A site made of exposed backbone, nonpolar side chains and flanking lysines poses a mixed chemical problem. A binder has to cover the greasy surface, replace the water it strips from polar groups, and accommodate the charges, all in one pose. Here the site lay on an auto-transporter adhesin head GIN domain-containing protein from an unclassified Hydrotalea, and the binder was a nanobody. All structures and binding outcomes described here were computed, not measured.

The target sequence, possibly a single domain of the protein: MSDLFIHTKAGVDIEEAKNMQLNNFHLNVQETKPVVYILNSSAIYFNKFEFNKNTQLLLEVQGGRTKNIVLKNTSLQNSIQVLKTGFGANKNVVQLN

The starting nanobody: QVQLVESGGGLVQAGGSLRLSCAASGITVSDANMAWYRQDPGKQRALVARIYDVGVPAYDDSVKGRFTISRDNAKNTVHLQMNSLKPEDTAVYYCNAYDIDTEKAYWGQGTQVTVSS

In silico complex, binder last:
């Protein structure tokens, strides 16, 4: 999945998903805590992710079945906090840049 | 009580290097997002570099490849290695801590960096 431009009120929810590739993914959302929510998903790859300036929380990742969440080639400085985990997900399931 | 104390600023010739240090107390640097900001006269503080609690750094584009942020968890300190300094890097540099649990920000008093031609 490439070159998506999304403008919504809320961010993106990824639940029970497998083997997703998001290249050149552009989000402009009003609610930035989080911009992306991931629950019990695996092999989710972001490449060249563009998101709001002044983002409060980029990724919230939950669930004990979550693994292999990868974010590459992405400028993180627009976010105050980049990762929050819970409900069985450890931070090490996420690789950042 | 959270305290951030910057050191390592000073006067340096263009092309030179400085290493800024931020000693933290009352907050654990590995449980916070730690950052260096700069302030030019009459302007708001601007992000220079950040190191997130997960250990990943982020930089303003103007300093990428020249500055390196790092932390020493054992000494509870954060550093900014500033290489290839330019006169436009002249500013007051502030250490900043964002406590990820309380979502409160804390600031040091700043250290002056002056880069002469």
């Amino acid at each position: 999945m490439s070159d998506l431009f999304i403008h919504t009120k809320a961010g993106v929810d990824i639940e029970e998903a497998k083997n997703m590739q998001l290249n050149n993914f552009h989000l402009n959302v009003q609610e930035t805590k989080p911009v992306v929510y991931i629950l019990n998903s695996s092999a989710i790859y972001f490449n060249k992710f563009e998101f709001n300036k002044n983002t409060q929380l980029l990724l919230e990742v939950q669930g004990g079945r979550t693994k292999n969440i990868v974010l590459k080639n992405t400028s993180l400085q627009n976010s105050i906090q980049v990762l929050k985990t819970g409900f069985g997900a450890n931070k090490n399931v996420v690789q950042l840049n | 009580q959270v305290q951030l104390v910057e050191s390592g600023g000073g006067l340096v010739q263009a092309g030179g290097s400085l290493r800024l240090s931020c000693a933290a107390s009352g907050i654990t640097v590995s449980d916070a997002n730690m950052a260096w900001y700069r302030q030019d006269p009459g302007k708001q503080r601007a992000l220079v570099a950040r190191i997130y609690d997960v250990g990943v750094p982020a930089y303003d584009d103007s300093v990428k490849g020249r500055f390196t942020i790092s932390r020493d968890n054992a000494k509870n300190t954060v550093h900014l290695q500033m290489n290839s300094l330019k006169p436009e890097d002249t500013a007051v540099y502030y250490c900043n801590a964002y406590d990820i649990d309380t979502e409160k920000a804390y600031w040091g008093q700043g250290t002056q960096v002056t880069v002469s031609s």

Residues were numbered sequentially along each chain, without an antibody scheme. Each mutant was made from, and compared with, the working design, meaning the best one so far.

The first mutation, E103D, shortened the binder's Glu103 in CDR3, which formed a salt bridge with target Lys33. The mutant ranked lower and was set aside. Asp103 kept the salt bridge, so the contacts did not explain the drop, though a shorter side chain may have met the lysine at a poorer angle.

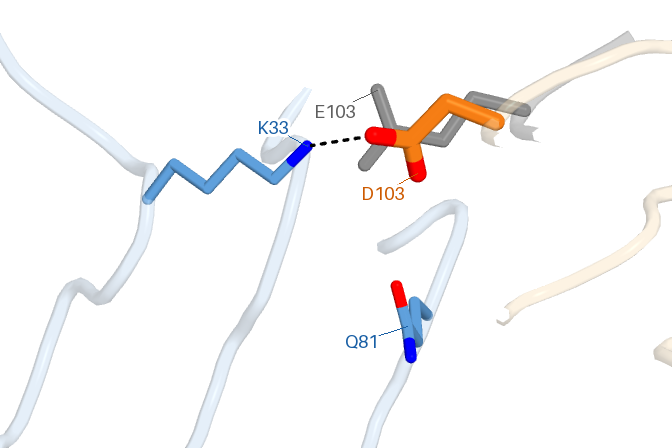
E103D is shown with the old side chain in gray, the new one in orange, and target Lys33 and Gln81 in blue. The close-ups each come from a single predicted structure, whose polar contacts are dashed; the text goes by what most predictions agree on, which may be fewer bonds.

V54I enlarged the binder's Val54 in CDR2, which rested against target Leu83 and Lys91. Predicted binding was essentially unchanged, and valine stayed. Ile54 touched target Leu96 instead, apparently trading one patch of contact for another of similar worth.

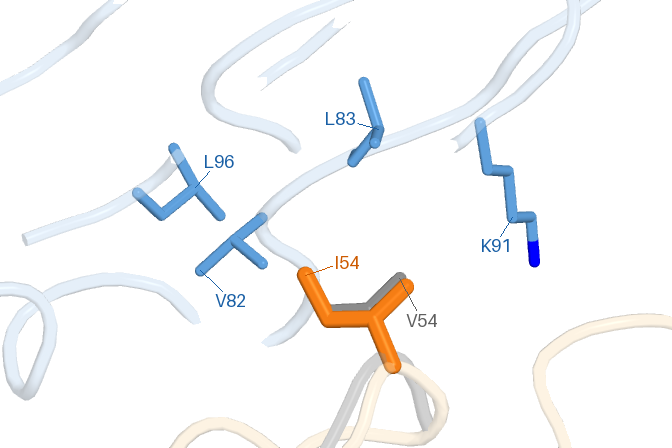
V54I is shown with target Val82, Leu83, Lys91 and Leu96.

The next mutant paired D31E with I100V. The binder's Asp31 had no lasting contact with the target, while Ile100 lay against target Gln81. The pair ranked higher and entered the working design. Glu31 still had no steady partner and Val100 still touched Gln81, so the contacts offered no explanation, and neither mutation could be credited alone.

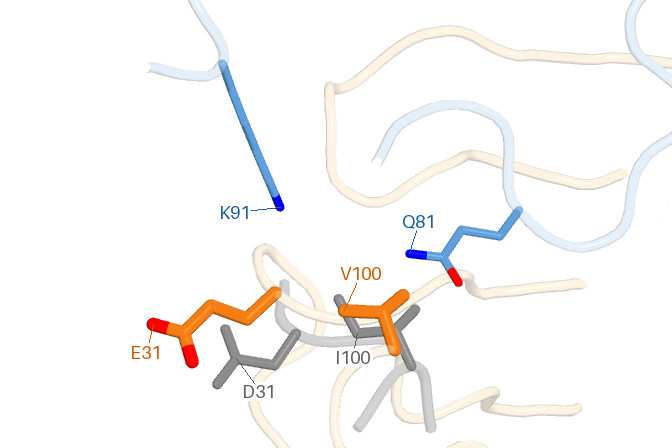
I100V and D31E are shown with target Gln81 and Lys91.

R50Y put an aromatic ring in place of the binder's Arg50, which hydrogen-bonded to the backbone of target Ser79. Predicted binding was greatly reduced, and the mutation was not kept. The nanobody could no longer be placed reliably on the target. In this sequence, the ring perhaps could not make up for the arginine's hydrogen bonding.

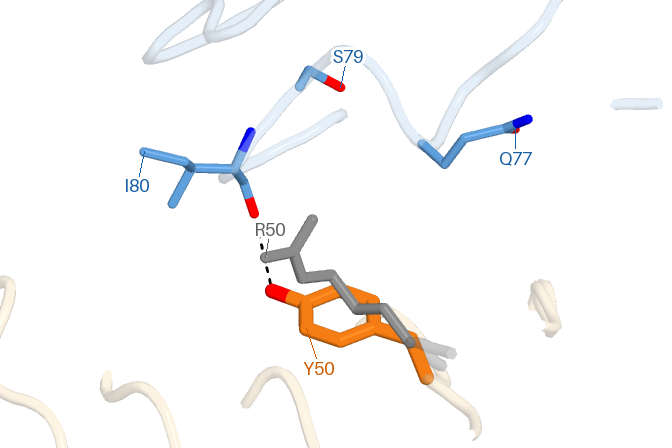
R50Y is shown with target Gln77, Ser79 and Ile80.

Y52F, V54L and V56I changed three CDR2 residues together. The binder's Tyr52 hydrogen-bonded to the backbone of target Leu76 and Ser79 and packed against Leu76 and Val82, while Val54 and Val56 touched target Leu83 and Leu96, respectively. This combination was predicted to be harmful and was dropped. Phe52 kept the packing without the hydrogen bonds, Leu54 reached Leu83 and Lys91, and Ile56 stayed on Leu96. The missing hydroxyl was a plausible cause, since covering backbone polar groups without pairing them is costly, but its effect was not isolated.

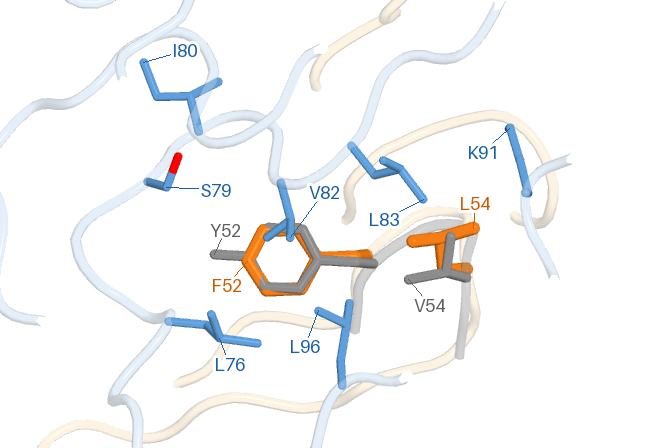
Y52F and V54L are shown with target Leu76, Ser79, Val82, Leu83 and Lys91.

Another mutant combined Y52E, D53N and A58P. Beside Tyr52 with its backbone bonds, the binder's Asp53 formed a salt bridge with target Lys91, and Ala58 sat against target Leu76 and Gln77. The mutant ranked far lower and was discarded. No dependable model of the complex emerged. Swapping a ring for a charge, neutralizing a salt bridge partner and constraining the backbone could each have contributed.

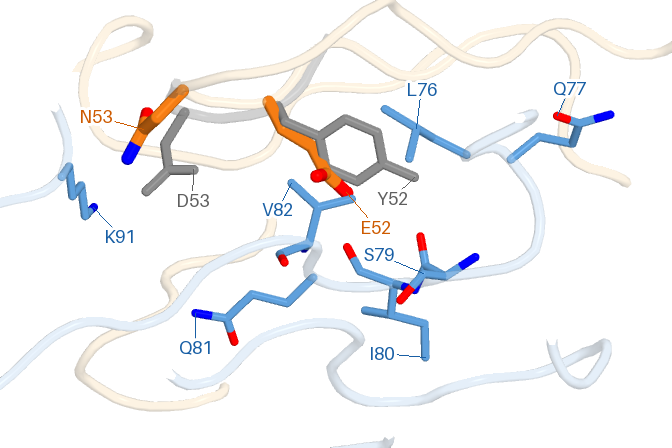
Y52E and D53N are overlaid on the earlier design's pose, with target Leu76, Ser79, Val82 and Lys91.

In CDR1, N33T replaced the binder's Asn33, which hydrogen-bonded to the backbone of target Ile80. Predicted binding was improved, and the mutation was carried forward. Thr33 kept that bond and also packed against Ile80, as the binder's Arg50 and Tyr52 now did too. Threonine carries a hydroxyl next to a methyl group, which probably let it serve both the polar backbone and the nonpolar side chain of one target residue.

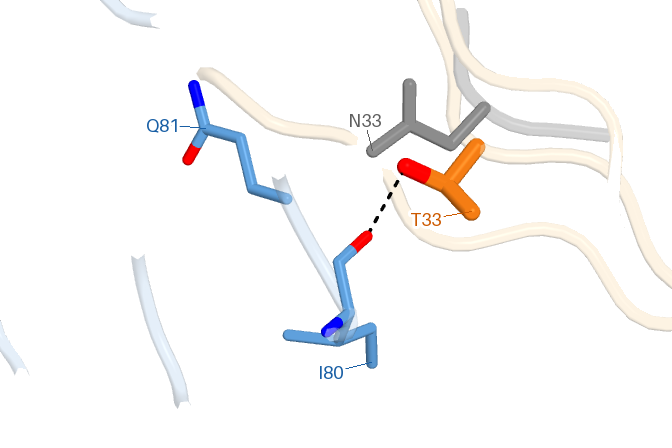
N33T is shown with target Ile80 and Gln81.

Y52H was then combined with V54L. By now the binder's Tyr52 touched target Leu76, Ile80, Gln81 and Val82 in addition to making its backbone bonds, and Val54 lay on target Leu83. The pair was predicted to be very harmful and was rejected. Its binding arrangement was too uncertain to interpret. The smaller, more polar histidine may have lacked tyrosine's reach and packing surface, although a cost from Leu54 could not be excluded.

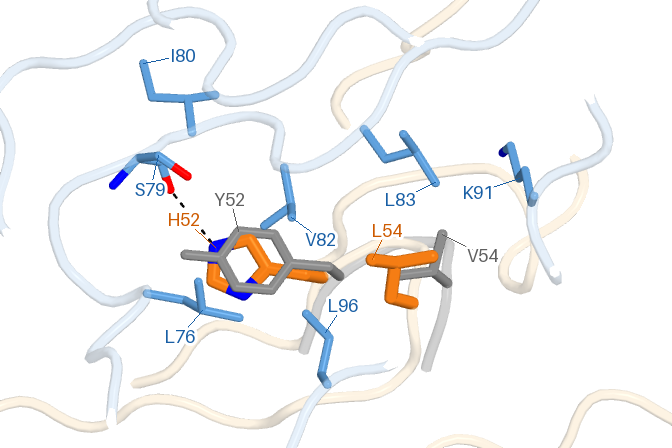
Y52H and V54L are shown with target Leu76, Ser79, Ile80, Val82 and Leu83.

R50Y returned alongside P57T and K104E. The binder's Arg50 now hydrogen-bonded to the backbone of target Gln77 and Ser79 and touched Ile80, whereas Pro57 and Lys104 had no steady target partners. This mutant ranked higher and became the working design. Tyr50 gave up the hydrogen bonds and lay against Gln77 and Ile80.

The same mutation had thus appeared in mutants with opposite outcomes. Thr33, acquired in between, may have prepared a better surface for the ring around Ile80. Alternatively, removing the proline may have relaxed CDR2, or the charge reversal may have suited a site flanked by lysines. No mutant separated these possibilities.

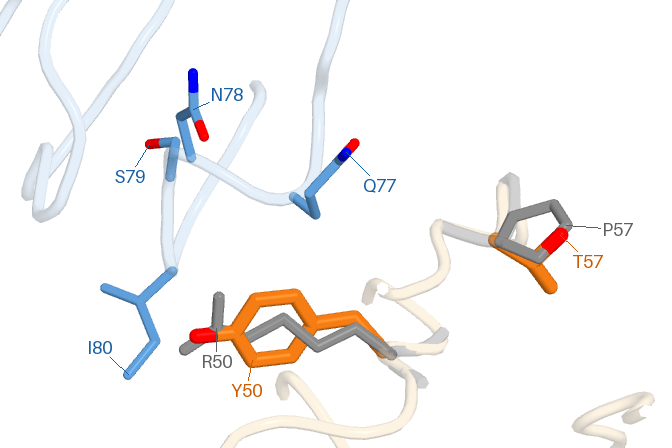
R50Y and P57T are shown with target Gln77, Asn78, Ser79 and Ile80.

Y50T, Y59F and E103R came next. The binder's Tyr50 covered target Gln77 and Ile80, the backbone of Tyr59 hydrogen-bonded to Gln77, and Glu103 paired with target Lys33. Predicted binding was sharply reduced, so the working design stood. Thr50 and the backbone of Ala58 formed hydrogen bonds to Gln77, but Phe59 only grazed it, and Arg103 brought a positive charge against Lys33. Elsewhere, Thr33 lost its packing on target Ile80, Tyr52 left target Gln81, and Asp53 lost its salt bridge. Charge repulsion and the missing ring at position 50 may together have shifted the interface.

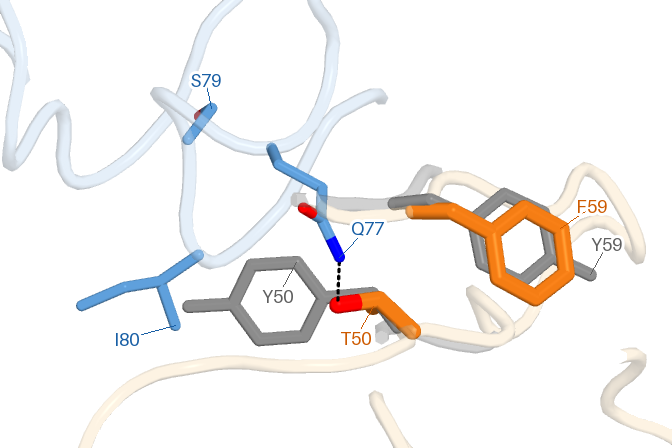
Y50T and Y59F are shown with target Gln77, Ser79 and Ile80.

A58V added two methyl groups to the binder's Ala58, which nestled against target Leu76 and Gln77. The mutant ranked far lower, and alanine was retained. No trustworthy pose was found. Since this was the only change, a likely reading was that the space could not admit a branched side chain.

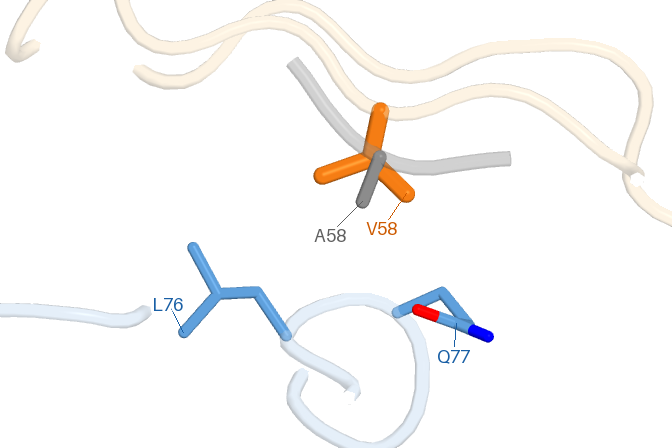
A58V is shown with target Leu76 and Gln77.

A58P and Y59P replaced that same alanine and its neighbor Tyr59, whose backbone bonded to target Gln77. Together they were predicted to be very harmful, and neither was kept. The complex could not be modelled with confidence. Proline lacks an amide hydrogen and restricts backbone angles, so two in a row probably distorted this stretch, and may also have crowded the target at position 58.

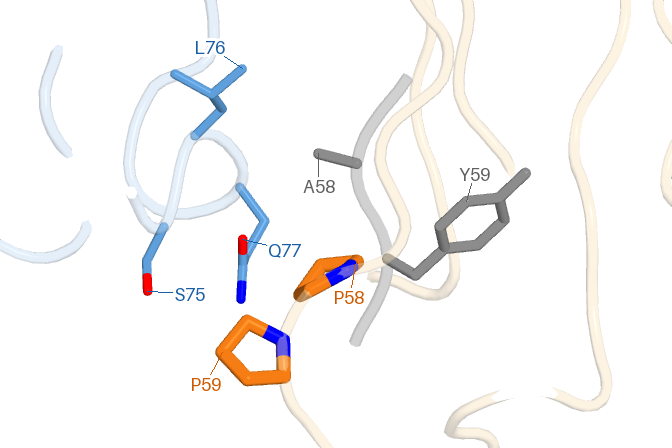
A58P and Y59P are overlaid on the earlier design's pose, with target Ser75, Leu76 and Gln77.

Y59N altered only the binder's Tyr59, again starting from its backbone bond to target Gln77. It was predicted to be harmless but offered no gain, so tyrosine remained. Asn59 made only faint contact with Gln77, which suggested that neither the ring nor that hydrogen bond contributed much.

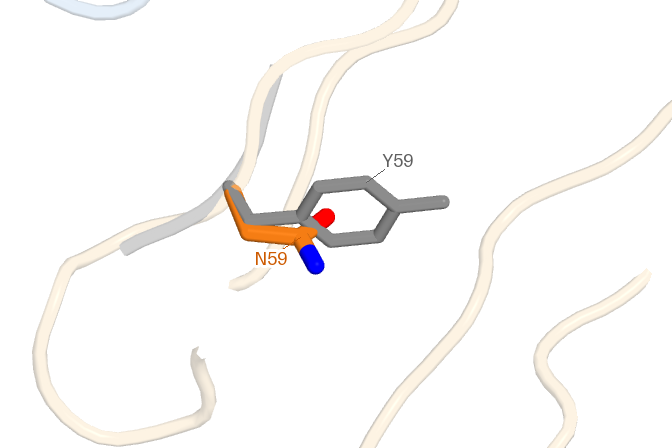
Y59N is shown with no target residue near enough to be drawn.

Y52W enlarged the binder's Tyr52, which bonded to the backbone of target Leu76 and Ser79 and packed against Leu76, Ile80, Gln81 and Val82. Predicted binding was greatly reduced, and the mutation was dropped. Trp52 bonded to the backbone of Ser79 and Ile80 and touched Leu76, Gln77, Gln81 and Val82. However, the binder's Ala58 lost Leu76, and Tyr59 lost its bond to Gln77. The larger ring seemed to make its own contacts at the expense of the surrounding fit.

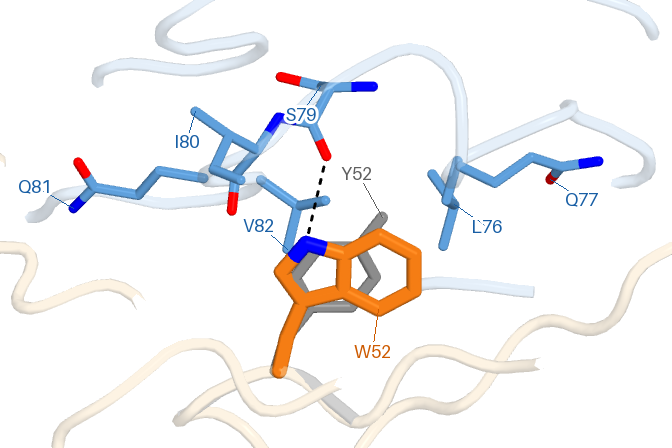
Y52W is shown with target Leu76, Gln77, Ser79, Ile80, Gln81 and Val82.

T33V, Y52H and D53G changed three polar contacts at once. The binder's Thr33 bonded to and packed against target Ile80, Tyr52 held the target backbone at Leu76 and Ser79, and Asp53 paired with target Lys91. The mutant ranked far lower and was not adopted. Its position on the target was unresolved. Valine lacks threonine's hydroxyl, histidine is shorter than tyrosine, and glycine cannot form the salt bridge, so any of the three could have been responsible.

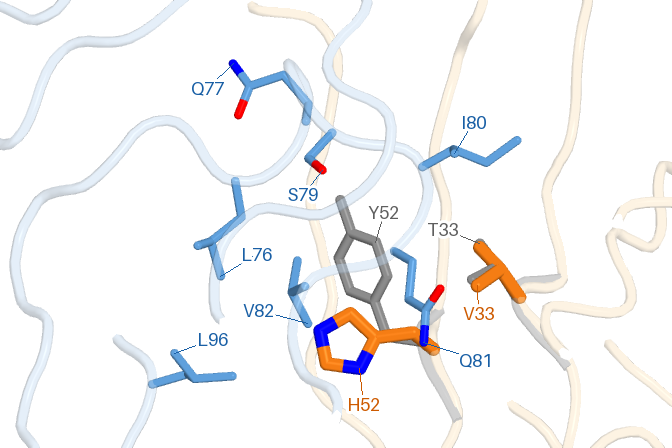
Y52H and T33V are overlaid on the earlier design's pose, with target Leu76, Ser79, Ile80, Gln81 and Val82.

Y50F removed the hydroxyl from the binder's Tyr50, which lay against target Gln77 and Ile80. Predicted binding was about unchanged, and the working design kept tyrosine. Phe50 made the same contacts, implying that the ring was the useful part at this position.

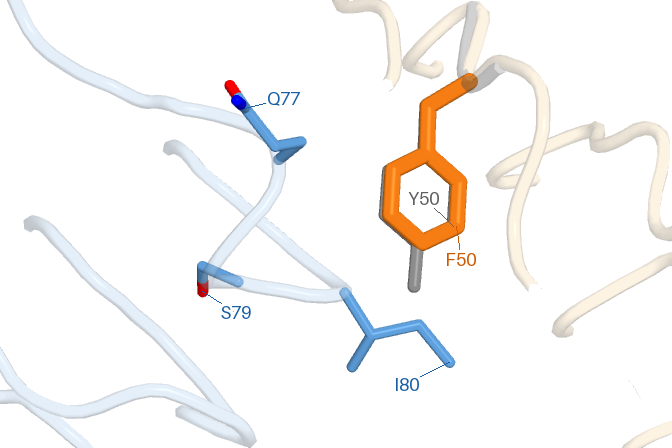
Y50F is shown with target Gln77, Ser79 and Ile80.

The best design overall carried D31E, N33T, R50Y, P57T, I100V and K104E. It ranked far higher than the starting nanobody, and its interface was predicted with confidence.

Its sequence: QVQLVESGGGLVQAGGSLRLSCAASGITVSEATMAWYRQDPGKQRALVAYIYDVGVTAYDDSVKGRFTISRDNAKNTVHLQMNSLKPEDTAVYYCNAYDVDTEEAYWGQGTQVTVSS

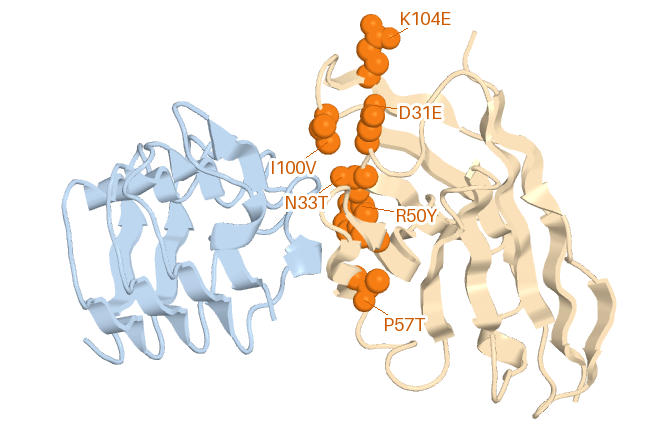
The whole final complex is shown with the target in pale blue, the binder in pale orange, and side chains that differ from the start as orange spheres.

The predictions favored a binder that fitted closely along the target from Leu76 to Leu83, combining backbone hydrogen bonds with nonpolar packing. At binder position 52 they favored tyrosine, which supplied both. Every mutant that replaced it ranked lower, although only tryptophan was tested alone. Threonine played a similar double role at position 33, and position 58 favored the small alanine. Position 50 accepted either tyrosine or phenylalanine in the later sequence, but tyrosine had been predicted to be very harmful before the changes at 33, 57 and 104.

Around this core, the favored design kept acidic residues facing the target's lysines, with Asp53 on Lys91 and Glu103, in preference to aspartate, on Lys33. The binder's Val54, Val56, Tyr98 and Val100 added packing on target Leu83, Leu96, Ile80 and Gln81, respectively, while position 54 tolerated isoleucine and position 59 asparagine. The predictions argued most directly against extra bulk at 52 or 58. Less directly, through combined mutations, they argued against removing the hydroxyls at 33 and 52, losing the acid at 53, placing prolines at 58 and 59, and setting a positive charge opposite target Lys33.